# Side-chain requirements for a nanobody against ThiS

A surface that sets flexible, charged arginines beside exposed aliphatic strands poses a double problem: a binder must cover the nonpolar patch while compensating any charge it takes out of water. The site examined here, on the sulfur carrier protein ThiS from a Brevibacterium species, was of this kind. All structures and binding effects were computed rather than measured, and may be mistaken.

Target sequence: MTRSASTPRAAHSPSIVLNGERRELTTSSALDLVAEVTGRQLHSDGTPADGGRLGIAVAVDGEVIRRGMWSDFTLSDGHTVDIVTAVQGG

Starting nanobody: QVQLVQSGGGLVQAGGSLRLSCAASVRIDDDDDMGWYRQAPGKQRELVADIEYLDITYYADSGKGRFTISRDNAKNTVYLQMNRLKPEDTAVYYCHALLLGGGIIEAWGQGTQVTVSS

The predicted pose of the binder on its target:
Amino acid sequence: MTRSASTPRAAHSPSIVLNGERRELTTSSALDLVAEVTGRQLHSDGTPADGGRLGIAVAVDGEVIRRGMWSDFTLSDGHTVDIVTAVQGG
Amino acid sequence: QVQLVQSGGGLVQAGGSLRLSCAASVRIDDDDDMGWYRQAPGKQRELVADIEYLDITYYADSGKGRFTISRDNAKNTVYLQMNRLKPEDTAVYYCHALLLGGGIIEAWGQGTQVTVSS
Repeated sequence: MTRSASTPRAAHSPSIVLNGERRELTTSSALDLVAEVTGRQLHSDGTPADGGRLGIAVAVDGEVIRRGMWSDFTLSDGHTVDIVTAVQGG
Repeated sequence: QVQLVQSGGGLVQAGGSLRLSCAASVRIDDDDDMGWYRQAPGKQRELVADIEYLDITYYADSGKGRFTISRDNAKNTVYLQMNRLKPEDTAVYYCHALLLGGGIIEAWGQGTQVTVSS
């Protein structure tokens, strides 16, 4: 009976593959993941709150997620996420 | 594959102006990020100006107030207007794009020399 097995199992935490590396899924949207990975505060339309450059593109399972759609894209266990950051010059 | 073709560089006296152009071989739209970088001799390549989603612009401090980035999506072209040029602006300028129309594609222009003489 699974009720008596209250010990956490390692496999029940949701995870994604981010840029080729597995990690715990701690956010629900692509927008929130970008904010977490970059340390940036973002408006719901994907624009940076500080007015600075963003320079980021996102694909999930090989499909580009447009910046205006990041807040509406729900991440799930097993997603493969690619976050591409523009070169900073050097 | 994407090609970015630059034009508009050259030699100019300090205080003068130049307009750099960069035409893409593919369609550019509001989701794409376009920008200009520069590299002076002995220095790291640095961002100069960027235009992103919703035509939001960013300028490095070195050119803020003097440089203006814009784009014309009907011509698949991004521009850098550089005014009140200083000898310190002497560099090779590179167009850069992060394009989303056919996957995520990062592309660079060939570079154009800008030389500002005193």

Residues were numbered sequentially along each chain, without an antibody scheme. Initially, the binder's Asp31, Asp33, Asp50 and Glu52, in loops CDR1 and CDR2, formed salt bridges with the target's Arg53, Arg66 or Arg67, while CDR3 lay against the strands. Each variant carried binder substitutions made in the best design so far, termed the parent.

## 1. Ile104→Pro

Ile104, in CDR3, rested on target Ala57, Val58 and Val84. With proline introduced, the predicted verdict was impaired binding. No reliable pose emerged, but proline's ring probably could not reproduce isoleucine's reach.

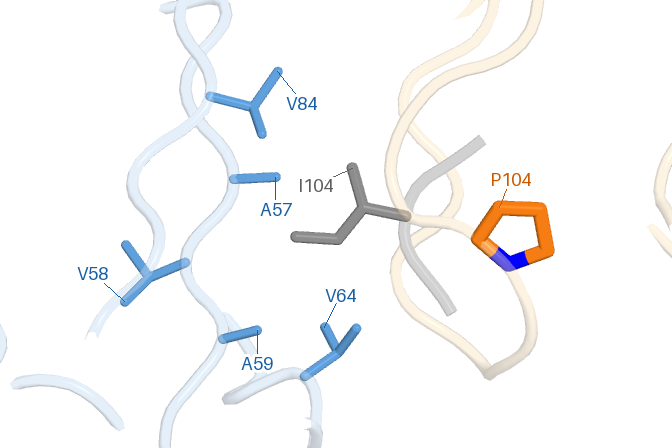
Ile104→Pro near target Ala57, Val58 and Val84, with the old side chain gray, the new one orange and target residues blue. Each close-up shows one of several predicted models, with close polar atoms joined by dashes; the text goes by what most predictions agree on, which may be fewer bonds.

## 2. Leu100→Val + Gly103→Arg + Ile105→Val

Within CDR3, Leu100 lay against target Val64, Gly103 grazed it, and Ile105 had no persistent partner. Applied to the parent, these substitutions favored predicted binding and were carried forward. Val100, Arg103 and Val105 repeated the earlier contact pattern, which left the gain unexplained.

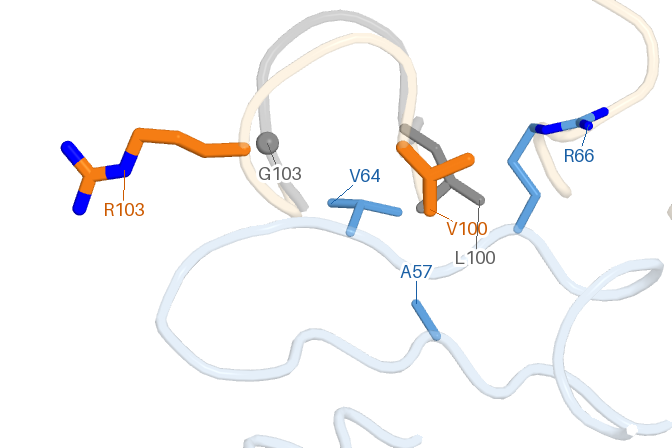
Leu100→Val + Gly103→Arg beside target Ala57, Val64 and Arg66.

## 3. Glu52→Trp + Tyr58→Trp + Glu106→Tyr

Glu52 paired with target Arg53 and Arg67 and hydrogen-bonded to the target backbone at Leu54 and Gly55. Tyr58, also in CDR2, covered target Gly52 and Arg53, and Glu106 in CDR3 bonded to the backbone of target Val87. After substitution, the modelled binder held on far more loosely than the parent.

Both tryptophans met target Arg53, and Tyr106 kept the backbone bond. Trp52 packed broadly but made none of glutamate's polar interactions, a plausible cost that this variant did not isolate.

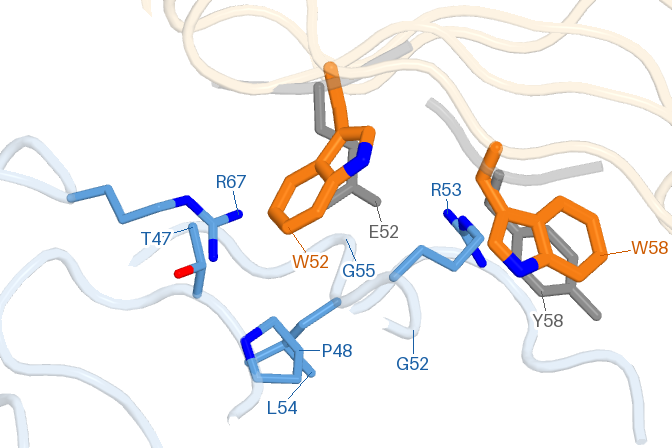
Glu52→Trp + Tyr58→Trp among target Thr47, Arg53, Leu54 and Arg67.

## 4. His96→Ile

His96, at the base of CDR3, lightly touched target Arg53, Ala86 and Val87. For the isoleucine variant, the interface was predicted to bind far worse. No dependable pose resulted, and such slight contacts hardly explained the loss; histidine may have supported the loop's shape.

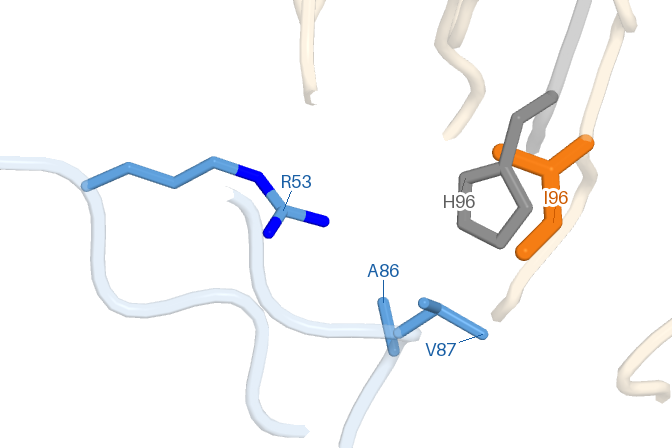
His96→Ile near target Arg53, Ala86 and Val87.

## 5. Arg103→Leu + Ile104→Tyr

Arg103 only brushed target Val64, whereas Ile104 now sat among target Ala57, Val58, Ala59, Val64 and Val84. This variant was predicted to associate far less readily than the parent. Its placement was uncertain. Tyrosine may have been too bulky for the patch, although the removal of arginine could also have mattered.

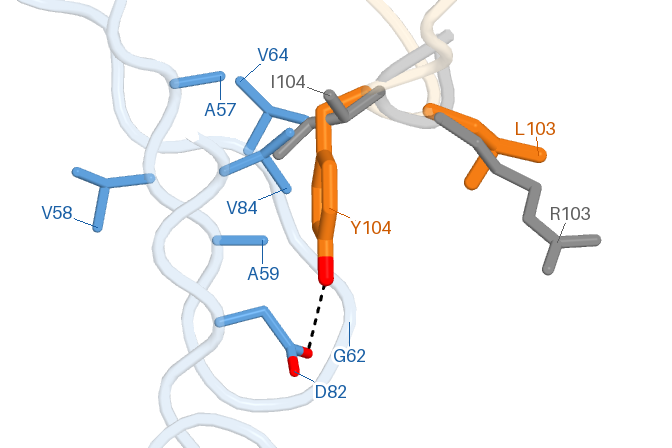
Arg103→Leu + Ile104→Tyr beside target Ala57, Ala59, Val64 and Val84.

## 6. Leu98→His + Arg103→Leu + Ile104→Leu

Leu98, in CDR3, contacted target Ile56 and Ala57, next to the patch that Ile104 covered and Arg103 skirted. Given these substitutions, the expected binding was greatly diminished. The complex could not be modelled confidently; a polar histidine and a differently branched leucine may both have disturbed the nonpolar packing.

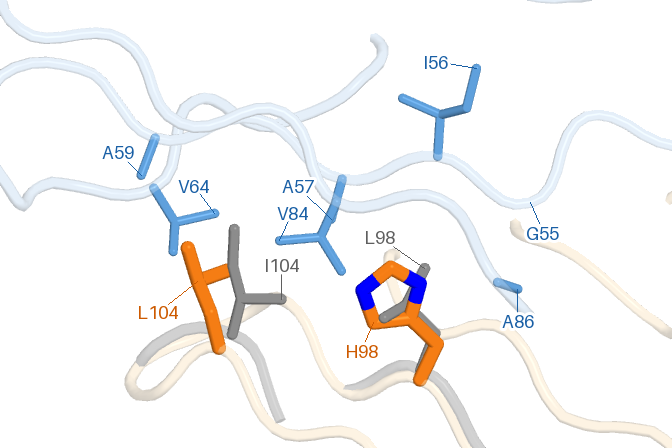
Leu98→His + Ile104→Leu overlaid on the parent's pose, with target Ile56, Ala57, Val64 and Val84.

## 7. Asp33→Glu + Glu52→Asp + Ile104→Leu

Asp33 and Glu52 both paired with target Arg67, Glu52 also engaged target Arg53 and the adjoining backbone, and Ile104 covered the strands. With all three replaced, the computed verdict was severe impairment. No trustworthy pose was found. Because every charge was conserved, side-chain length and shape were the likelier causes.

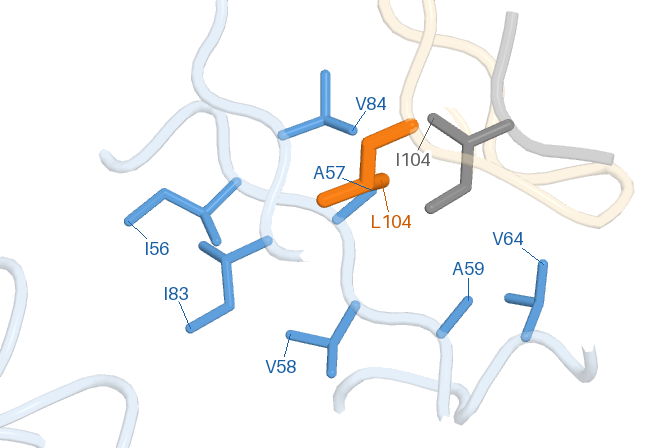
Ile104→Leu overlaid on the parent's pose, with target Ala57, Val58, Val64 and Val84.

## 8. Tyr58→Asn + Glu106→Val

Tyr58 lay over target Gly52 and Arg53, and Glu106 hydrogen-bonded to the backbone of target Val87. Applied to the parent, the pair favored modelled binding and was retained.

Asn58 still met target Arg53, while Val106 merely grazed target Val84. Elsewhere, binder Asp29 gained a salt bridge to target Arg66, binder Tyr53 bonded to the backbone of target Asp45, and binder Leu98 reached target Ala86. The bridges from binder Asp33 to target Arg67 and from binder Glu52 to target Arg53 were lost. The smaller side chains perhaps let the interface resettle, though neither could be credited alone.

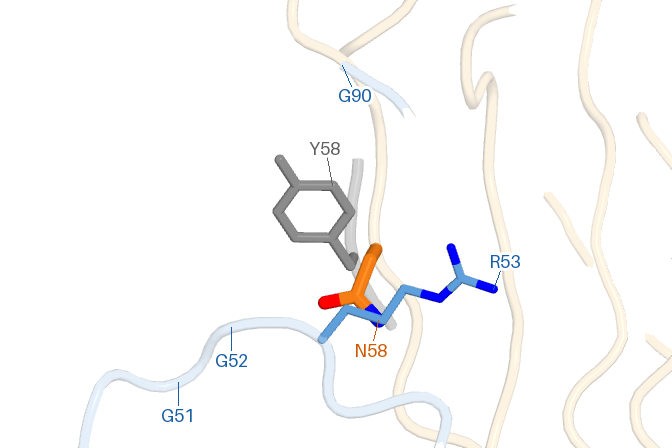
Tyr58→Asn beside target Gly51, Gly52, Arg53 and Gly90.

## 9. Glu52→Asp

Glu52 lay against target Arg53, paired with target Arg67 and bonded to the target backbone at Leu54 and Gly55. After this substitution, the binder was predicted to hold on far more loosely. No pose was secure, but a carboxylate one methylene shorter probably could not reach arginine and backbone together.

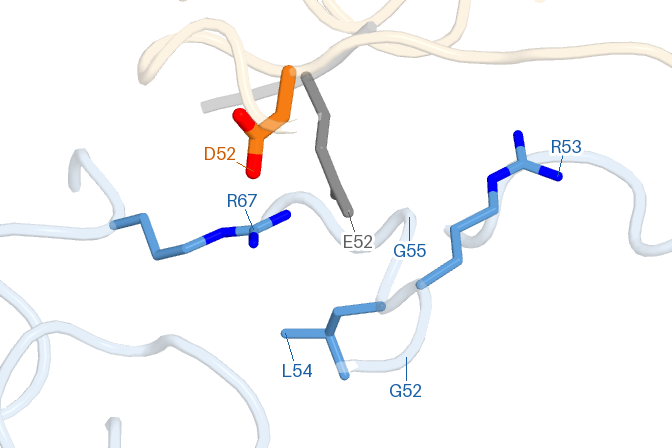
Glu52→Asp overlaid on the parent's pose, with target Arg53, Leu54, Gly55 and Arg67.

## 10. Asn58→Asp + Leu98→Tyr + Ile104→Leu

Asn58 touched target Arg53, Leu98 covered target Ile56, Ala57, Val84 and Ala86, and Ile104 occupied the adjacent patch. For this variant, the computed interface bound far worse. Its geometry was unresolved, though disrupted packing on the strands seemed a reasonable explanation.

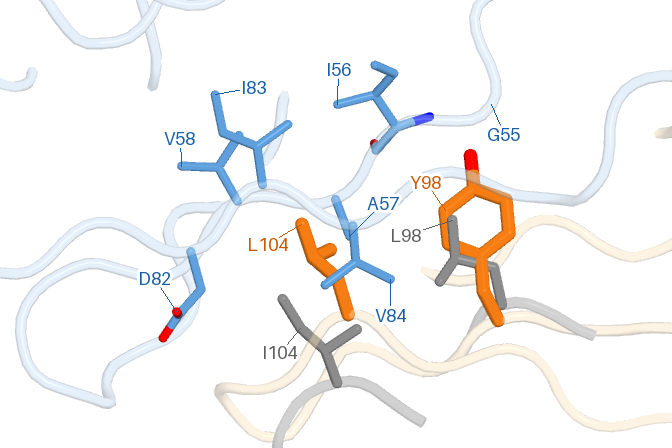
Leu98→Tyr + Ile104→Leu overlaid on the parent's pose, with target Ile56, Ala57, Val58 and Val84.

## 11. Val100→Leu

Val100 made only glancing contact with target Ala57, Val64 and Arg66. With the original leucine restored, the binder was predicted to associate far less readily.

Leu100 pressed against target Val64 and its backbone bonded to target Arg66. Binder Asp33 regained its bridge to target Arg67, but binder Tyr53 lost its bond to target Asp45. The larger side chain may have displaced the binder, so that local gains came at a cost elsewhere.

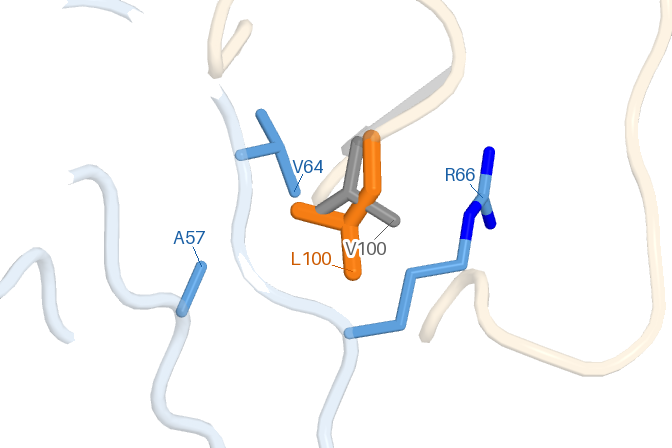
Val100→Leu near target Ala57, Val64 and Arg66.

## 12. Met34→Leu

Met34, in CDR1, had no lasting contact with the target. Given leucine, the expected binding was improved, and this variant became the parent. Leu34 likewise had no steady partner, and binder Leu47 stopped packing against target Arg53. Contacts did not explain the gain; since this position usually faces the nanobody core, it may have arisen from internal packing.

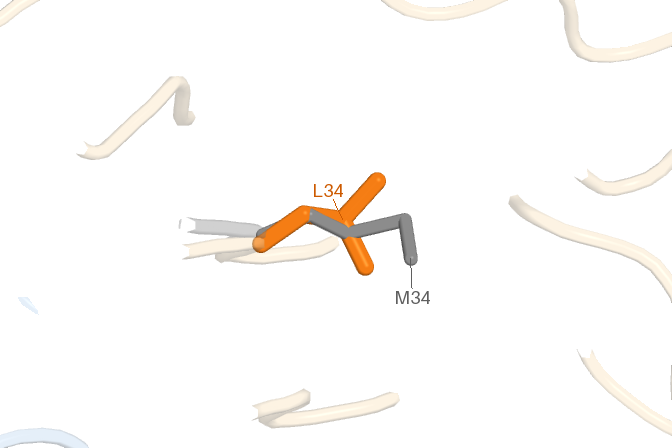
Met34→Leu, with no target residue close enough to be drawn.

## 13. Glu52→Ser + Tyr53→Ile + Asn58→Asp

Glu52 linked target Arg67 with the target backbone, and Asn58 touched target Arg53. Binder Tyr53 rested on target Thr47 and Arg67 and bonded to the backbone of target Asp45 and Gly68. With these substitutions introduced, the predicted verdict was a large impairment.

Ser52 had no steady contact, Ile53 kept only target Arg67, and Asp58 stayed against target Arg53. The loss of CDR2's polar network was the probable cause.

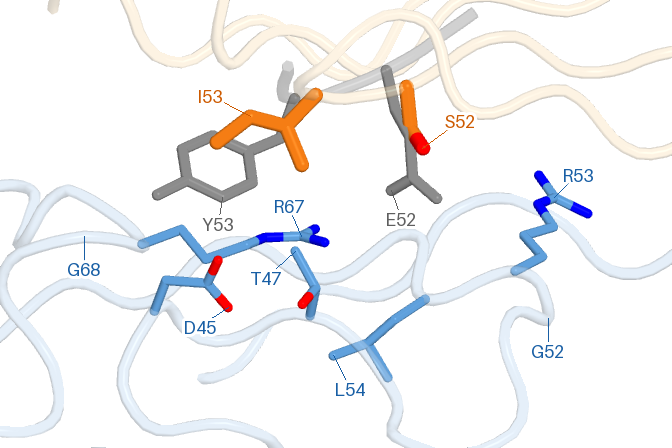
Glu52→Ser + Tyr53→Ile among target Asp45, Thr47, Arg53, Arg67 and Gly68.

## 14. Asp29→Glu

Asp29, in CDR1, formed a salt bridge with target Arg66. Applied to the parent, the substitution was roughly neutral for predicted binding and was not adopted. Glu29 preserved the bridge, presumably because two flexible side chains could absorb the added length.

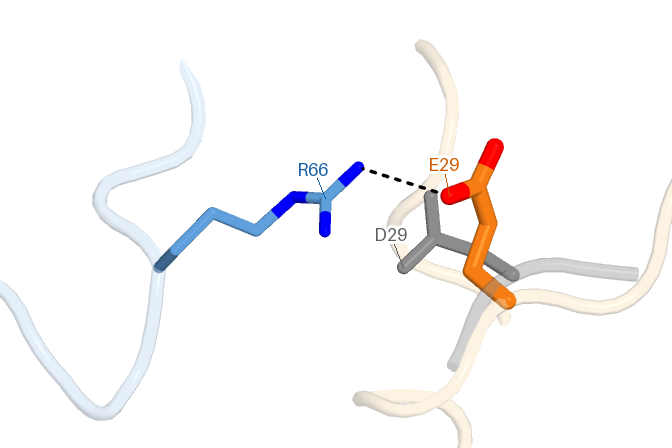
Asp29→Glu beside target Arg66.

## 15. Tyr53→Leu + Val100→Phe + Ile104→Pro

Tyr53 bonded to the backbone of target Asp45 and Gly68, Val100 skimmed target Ala57, Val64 and Arg66, and Ile104 covered the strands. After substitution, the modelled binder held on far more loosely. It could not be placed reliably, and the missing hydroxyl, the added bulk or the proline could each have contributed.

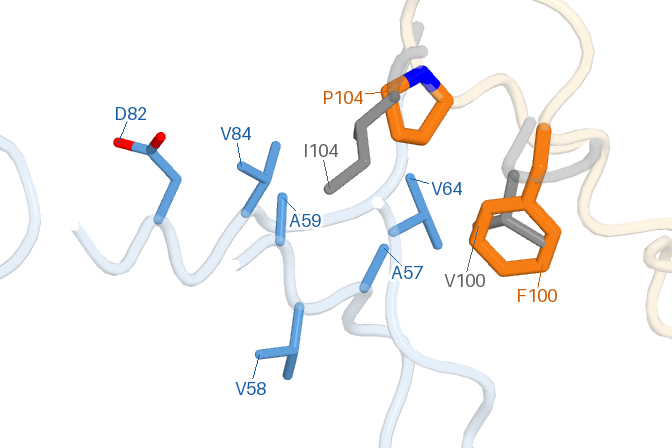
Val100→Phe + Ile104→Pro near target Ala57, Ala59, Val64 and Val84.

## 16. Leu54→Asp

Binder Leu54, in CDR2, brushed target Asp45 and Thr47. For the aspartate variant, the interface was predicted to bind worse. Asp54 made no stable contact, and binder Tyr53 lost its bond to target Asp45, consistent with repulsion between the two carboxylates.

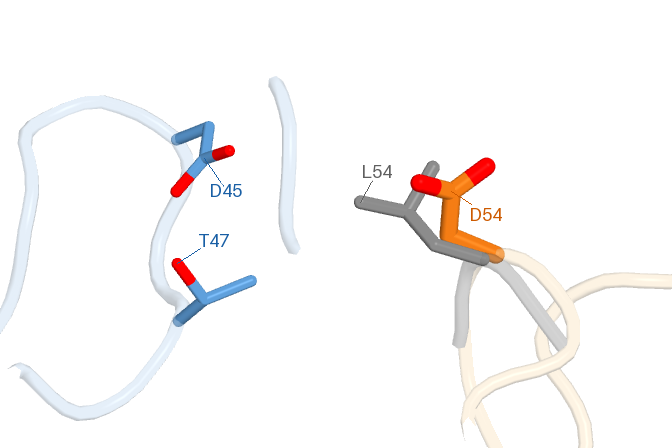
Leu54→Asp near target Asp45 and Thr47.

## 17. Ile104→Leu

Ile104 contacted target Ala57, Val58, Ala59, Val64 and Val84. Carrying leucine as its only change, the variant was predicted to associate far less readily than the parent. Leu104 kept target Ala57, Val64 and Val84 but lost Val58 and Ala59. Because the two residues are isomers, the patch appeared to select for branching rather than hydrophobicity alone. This substitution might also have sufficed to weaken variants 6, 7 and 10.

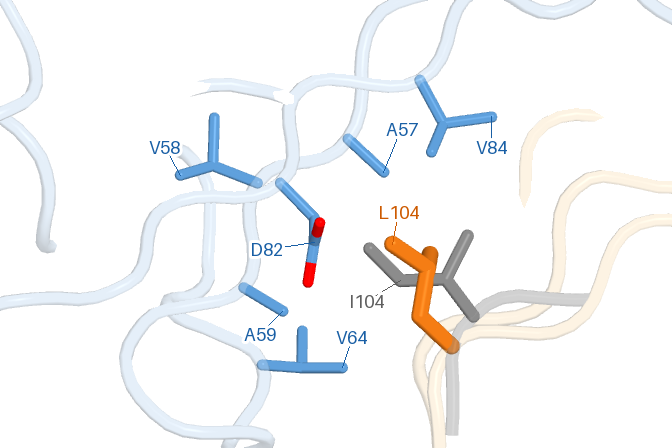
Ile104→Leu among target Ala57, Val58, Ala59, Val64 and Val84.

## The resulting design and the demands of the site

Variant 12 was the best overall, with a confidently modelled interface and far better predicted binding than the starting nanobody. It carried Met34→Leu + Tyr58→Asn + Leu100→Val + Gly103→Arg + Ile105→Val + Glu106→Val.

Final sequence: QVQLVQSGGGLVQAGGSLRLSCAASVRIDDDDDLGWYRQAPGKQRELVADIEYLDITNYADSGKGRFTISRDNAKNTVYLQMNRLKPEDTAVYYCHALLVGGRIVVAWGQGTQVTVSS

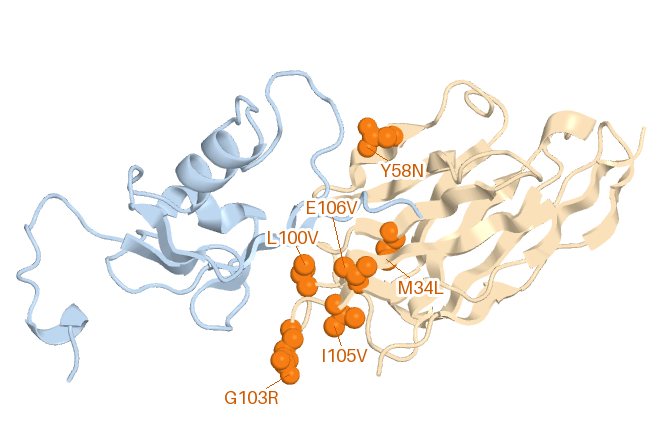
The final complex, with the target pale blue, the binder pale orange and side chains that differ from the start as orange spheres.

Against the target's strands, the predictions favored closely fitted aliphatic side chains: isoleucine at binder position 104 and, on evidence from combined substitutions only, leucine at 98. Against the target's arginines and nearby backbone, they favored the full reach of binder Glu52, probably aided by the ring and hydroxyl of binder Tyr53. Binder Asp29 and Asp31 paired with target Arg66, and glutamate served about equally at 29. Binder Asp33, Tyr37 and Asp50 surrounded target Arg53, although none was tested alone.

Around these binder anchors, the predictions preferred histidine at 96, leucine at 34, valine at 100, and the compact pair of Asn58 and Val106. They argued against shortening the acid at 52, changing the branching at 104, enlarging residue 100, or placing a carboxylate beside target Asp45.